Engineer: The target is the hydrogenase maturation factor HypA from Frankiaceae, and the binder is a nanobody.

Target: MHEMGVTTEIVERVSDRLASAAPPGAKVAAVRLEIGRLSGYTAESVRGCFELAAAGTPLEGARLDVTEPAGHGTCRTCGHAVDVADPLATCPSCGGTDLMVQDGQQLRVLGVELAPDAPAANRAGSG

Starting design: EVQLVESGGGVVQPGGSLRLSCVASRILSSSNPIAWYRQTPGNQRDWLATILSDGLTFYADSVKGRFTVSRDNAKNTVYLQMNSLRPEDTALYYCRDNKPDYWGQGTLVTVSS

How does the starting design sit?

Analyst: All the structures and outcomes here are computational predictions, not measurements. Numbering runs sequentially along each chain, without an antibody scheme.

The binder's CDR2 lies against a target helix and strand. Its T57 and Y59 make backbone hydrogen bonds with the strand at V112 and L114, while L56 rests on the target's V109. Its F58 touches both elements, and T50, L52 and D54 face the helix. From the framework, W47, D61 and K64 reach the target's P23, P116 and E113 respectively, and N98 in CDR3 hydrogen-bonds to the backbone of the target's S20.

Engineer: Does the CDR2 mutant L56->Y/T57->S/Y59->R improve predicted binding?

Analyst: No, it is a predicted regression. The original residues lie along the target strand, touching V109 and hydrogen-bonding to L110, V112 and L114. The mutant has no reliable docked position, and with three mutations together, I can't single out a cause. The starting design remains the working design.

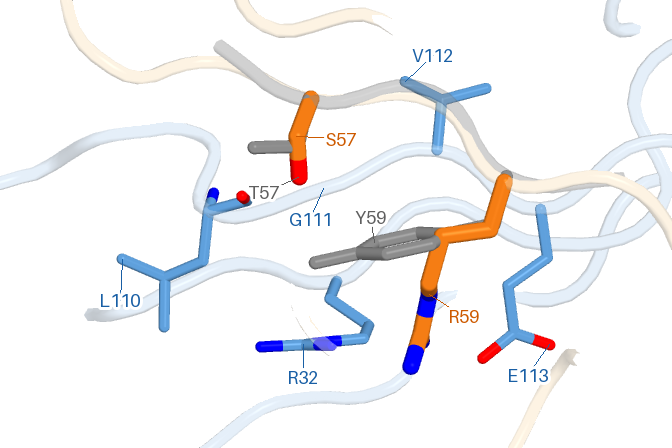
Y59->R and T57->S overlaid on the earlier pose near the target's R32 and L110 to E113, with old side chains gray, new ones orange and target residues blue. The close-ups each come from a single predicted structure, whose polar contacts are dashed; a bond that most other predictions lack is treated as absent in the text.

Engineer: Does D54->I, also in CDR2, strengthen binding?

Analyst: No, predicted binding gets weaker. The binder's D54 forms salt bridges with R13 and R17 on the target helix. Isoleucine offers those arginines no countercharge, which may be why the model can't place this mutant with confidence.

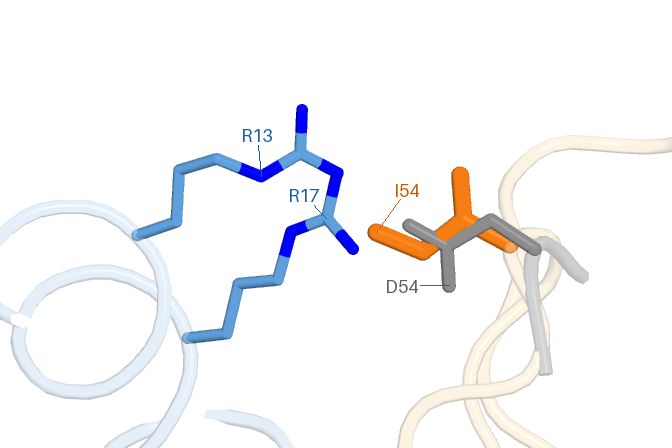
D54->I overlaid on the earlier pose, beside the target's R13 and R17.

Engineer: True or false: D54->Q would cost the binder some binding.

Analyst: True, it is expected to lose binding. Glutamine can hydrogen-bond, but it is longer and neutral, and again no convincing complex emerges. Polarity alone seems a poor substitute for the salt bridges.

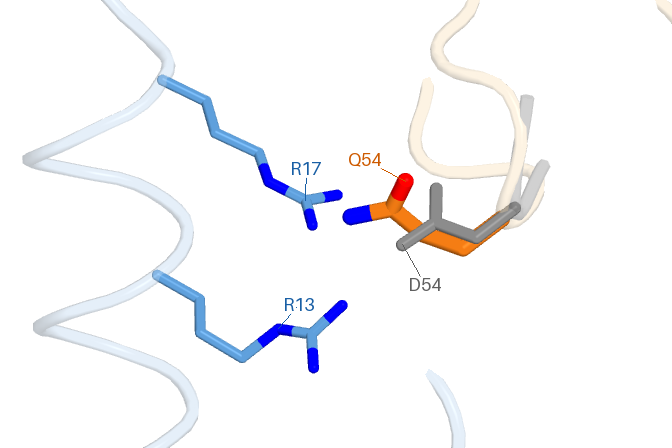
D54->Q superimposed on the earlier pose, with the target's R13 and R17.

Engineer: Is T50->V, at the start of CDR2, an improvement?

Analyst: No, it is computed to be worse. The binder's T50 touches the target's A21 and hydrogen-bonds to its backbone. Valine has nearly the same shape but lacks the hydroxyl, and its mutant's placement is uncertain, so that hydrogen bond probably matters.

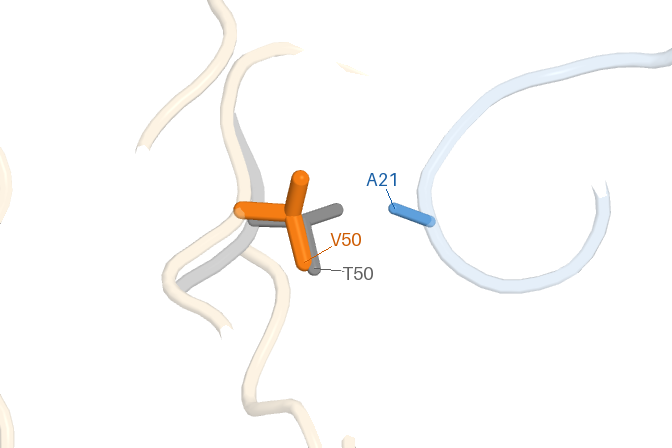
T50->V overlaid on the earlier pose, next to the target's A21.

Engineer: Does D54->V make for stronger binding?

Analyst: No, the prediction is weaker binding, with no dependable pose. Valine is close to aspartate in size but can't pair with the target's R13 or R17. Three neutral replacements now point to the value of the negative charge, and D54 stays.

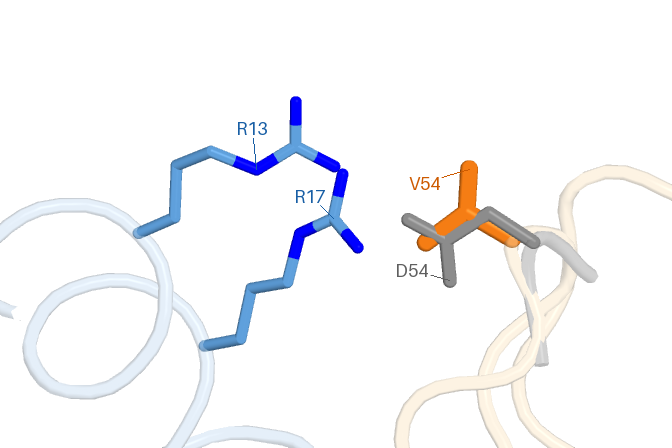
D54->V laid onto the earlier pose, near the target's R13 and R17.

Engineer: True or false: L52->D in CDR2 would sacrifice some binding.

Analyst: False, it gains predicted binding. Leucine only rests against the target's R17, whereas aspartate forms a salt bridge with it. A second acid beside this positively charged part of the helix plausibly explains the gain. This mutant becomes the working design.

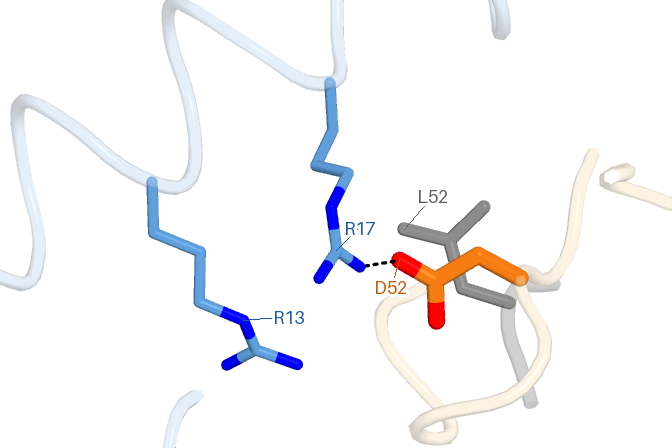
L52->D with the target's R13 and R17.

Engineer: Does P33->R/G55->R/F58->V, spanning CDR1 and CDR2, improve on that?

Analyst: No, it is a large predicted regression. In the working design, P33 just grazes the target's S20, G55 has no consistent contact, and F58 nestles against the target's R17, L18, A21 and V112. The mutant finds no trustworthy pose. Shrinking that ring could hurt, as could adding arginines near a positive helix, but the effects can't be separated.

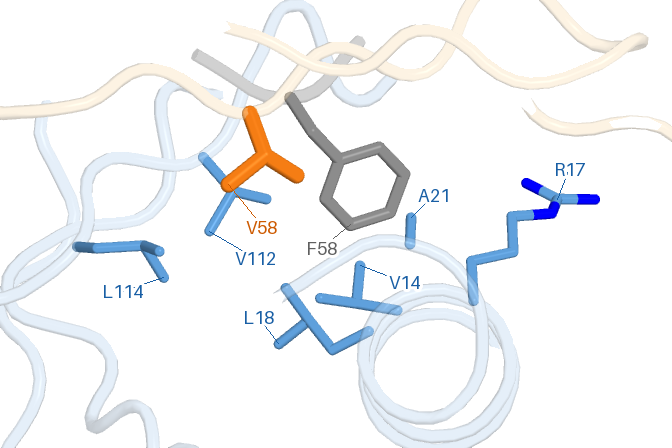
F58->V among the target's V14, R17, L18, A21, V112 and L114.

Engineer: Does L56->Y on its own strengthen binding?

Analyst: No, modelled binding gets much weaker. The binder's L56 fits against V14 and R17 of the target helix and V109 of the strand. With tyrosine, the model no longer settles on a docking, which suggests that the ring is too bulky for this space.

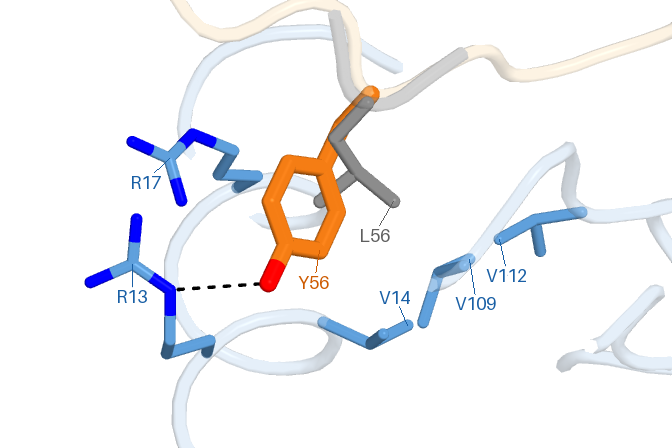
L56->Y beside the target's R13, V14, R17, V109 and V112.

Engineer: True or false: Y59->M in CDR2 would cost some binding.

Analyst: False, binding is predicted to improve. Both residues make the same backbone hydrogen bonds with the target's V112 and L114, and the binder's L56 gains a contact with the target's G111. Flexible methionine may let the strands settle together better, though the contacts say little about why. M59 joins the working design.

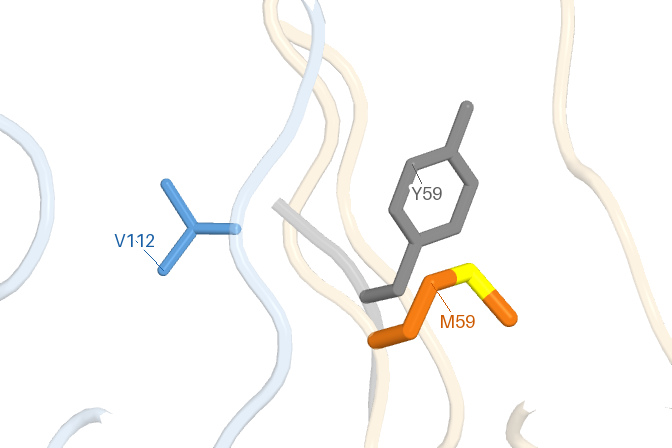
Y59->M next to the target's V112.

Engineer: Is T57->Y, two positions back, an improvement?

Analyst: Yes, a predicted improvement. In the working design, threonine pairs its backbone with the target's V112. Tyrosine keeps that, adds backbone pairing with L110, lies against L110 and G111, and hydrogen-bonds to the target's R32. The ring appears to have room to cover more of the strand, and it is carried forward.

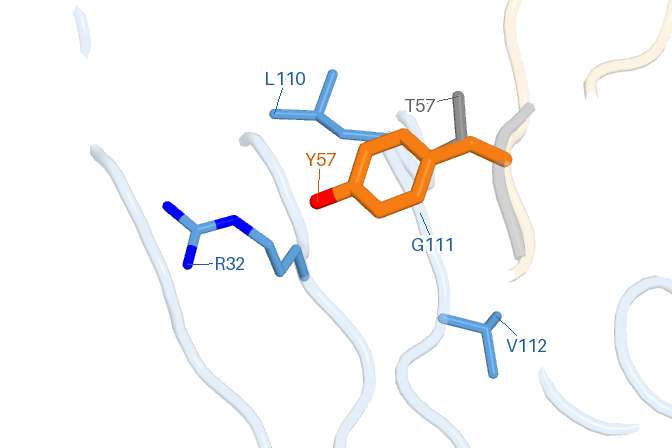
T57->Y with the target's R32, L110, G111 and V112.

Engineer: Does L28->I in CDR1 strengthen binding?

Analyst: No, computed binding stays about the same. Neither side chain makes lasting contact with the target, so a conservative swap has little to alter. The working design keeps L28.

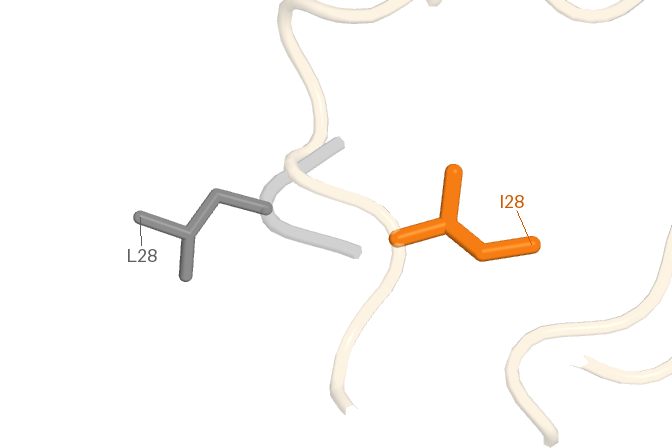
L28->I, with no target residue close enough to draw.

Engineer: True or false: F58->R would lose some binding.

Analyst: True, and the predicted loss is large. The binder's F58 spans helix and strand, touching the target's R17, L18, A21 and V112. Arginine would bring a positive charge into that mostly nonpolar patch, right beside R17. That mismatch likely explains why the mutant can't be confidently docked.

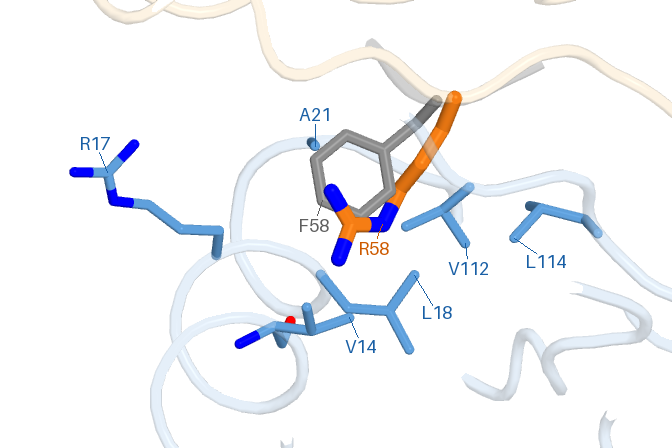
F58->R overlaid on the earlier pose, among the target's V14, R17, L18, A21, V112 and L114.

Engineer: Does L56->F represent an improvement?

Analyst: No, it is modelled as far worse. Phenylalanine keeps leucine's contacts with the target's R17, V109 and G111 and adds V14. Elsewhere, though, the binder's T50 loses both its hydrogen bond and its packing with A21, and W47 loses A22. The binder's D61 gains backbone pairing with L114 but approaches the target's acidic E113, while K64 nears the target's positive R63.

I infer that the ring shifts the whole binder, so extra contact at one spot costs fit at others. That agrees with the tyrosine result.

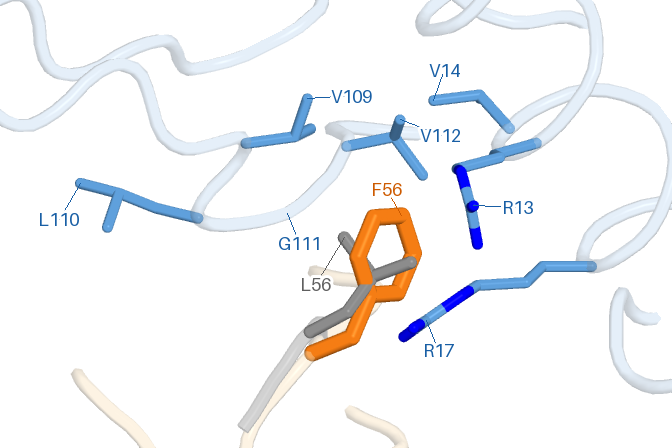
L56->F near the target's R13, V14, R17 and V109 to V112.

Engineer: Does T50->L/D54->W/F58->N, all in CDR2, strengthen binding?

Analyst: No, binding is expected to be much weaker, and no reliable complex forms in the model. The mutant removes the hydroxyl that bonds to the target's A21, the acid that pairs with R13 and R17, and the ring that spans helix and strand. Each position is sensitive in single mutants, but their shares of this loss are unknown.

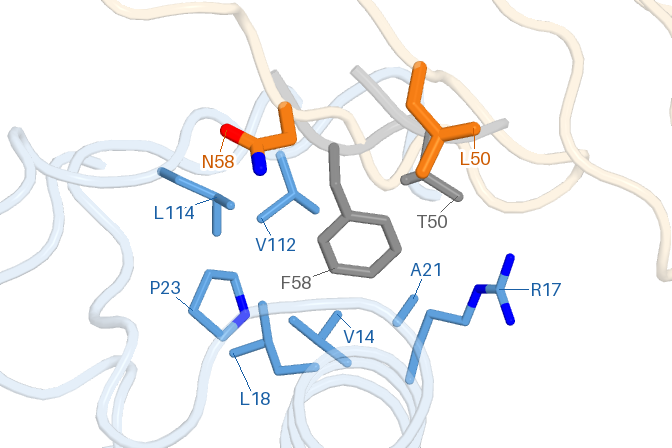
F58->N and T50->L with the target's V14, R17, L18, A21, P23, V112 and L114.

Engineer: True or false: M59->E would cost some binding.

Analyst: True, a great deal of predicted binding is lost. Glutamate keeps the backbone bonds to the target's V112 and L114 and gains a salt bridge with R32, but it also presses against the target's negative E113. The binder's K64 forms a salt bridge with E113 yet nears the target's R63, and Y57 loses its backbone pairing with L110. The like charges and reduced pairing seem to outweigh both new salt bridges. M59 stays.

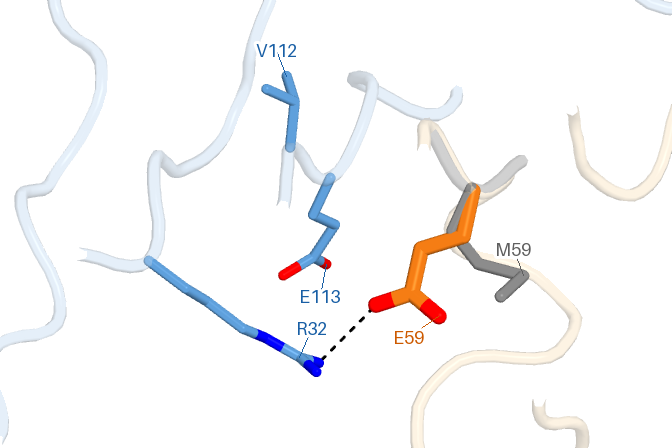
M59->E beside the target's R32, V112 and E113.

Engineer: Is D52->S/L56->I/P100->T, across CDR2 and CDR3, an improvement?

Analyst: Yes, the prediction improves, and this becomes the working design. Serine gives up the salt bridge with the target's R17 and only brushes it. Isoleucine keeps contact with V109 but drops R17 and G111. Neither residue at binder position 100 steadily touches the target, while the framework's Y37 gains contact with the target's A124.

These contacts don't readily explain the gain, and no single mutation can take the credit. The salt bridge from position 52 is evidently dispensable in this combination.

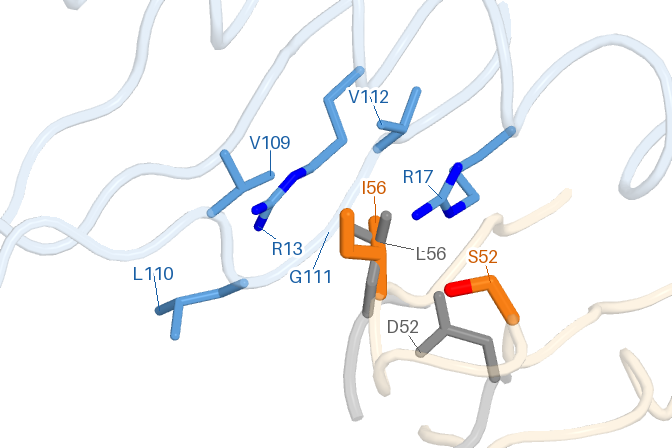
L56->I and D52->S with the target's R13, R17 and V109 to V112.

Engineer: Does T100->Y in CDR3 strengthen binding?

Analyst: No, predicted binding is roughly unchanged. Tyrosine, like threonine, has no stable contact with the target. The binder's R45 stops packing against the target's A124, with little apparent effect. T100 stays.

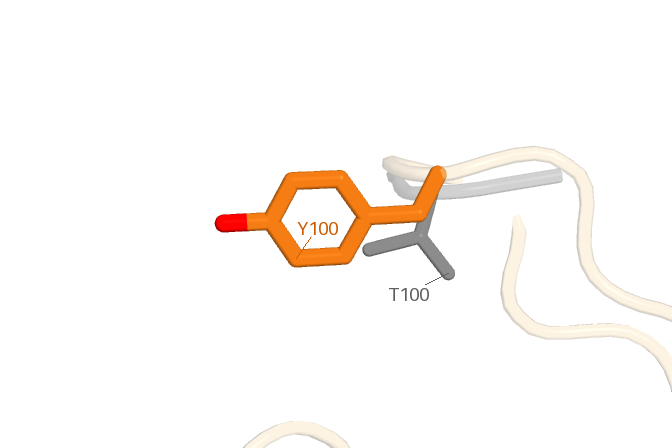
T100->Y, with no target residue near enough to show.

Engineer: Which design is best overall?

Analyst: The one carrying L52->S/L56->I/T57->Y/Y59->M/P100->T relative to the start. It is predicted to bind far better than the starting design, with a confidently modelled interface.

Final design: EVQLVESGGGVVQPGGSLRLSCVASRILSSSNPIAWYRQTPGNQRDWLATISSDGIYFMADSVKGRFTVSRDNAKNTVYLQMNSLRPEDTALYYCRDNKTDYWGQGTLVTVSS

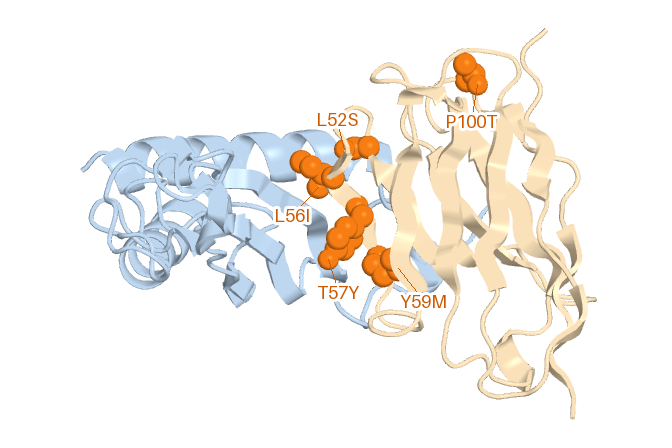
The whole final complex, with the target pale blue, the binder pale orange and the side chains that differ from the start as orange spheres.

Engineer: What does this target want from a binder?

Analyst: The predictions favor a CDR2 that pairs with the target strand while gripping the neighboring helix. Binder positions 57 and 59 supply backbone bonds to the target's L110, V112 and L114. Tyrosine suits 57, where it covers L110 and G111, and neutral methionine suits 59. Position 58 favors phenylalanine against the target's R17, L18, A21 and V112, and 56 favors leucine or isoleucine against V109.

On the helix side, the predictions favor threonine at 50, bonding to the backbone of the target's A21, and aspartate at 54, pairing with R17. Position 52 is more tolerant: aspartate beats leucine, and serine works in the final combination. Around this core, the binder's Y37, R45, W47, D61, K64 and N98 add contacts, while the swaps tested singly at 28 and 100 make little difference.

The changes to avoid, by these predictions, are an aromatic ring at 56, arginine at 58, glutamate at 59 beside the target's E113, and loss of either the hydroxyl at 50 or the negative charge at 54.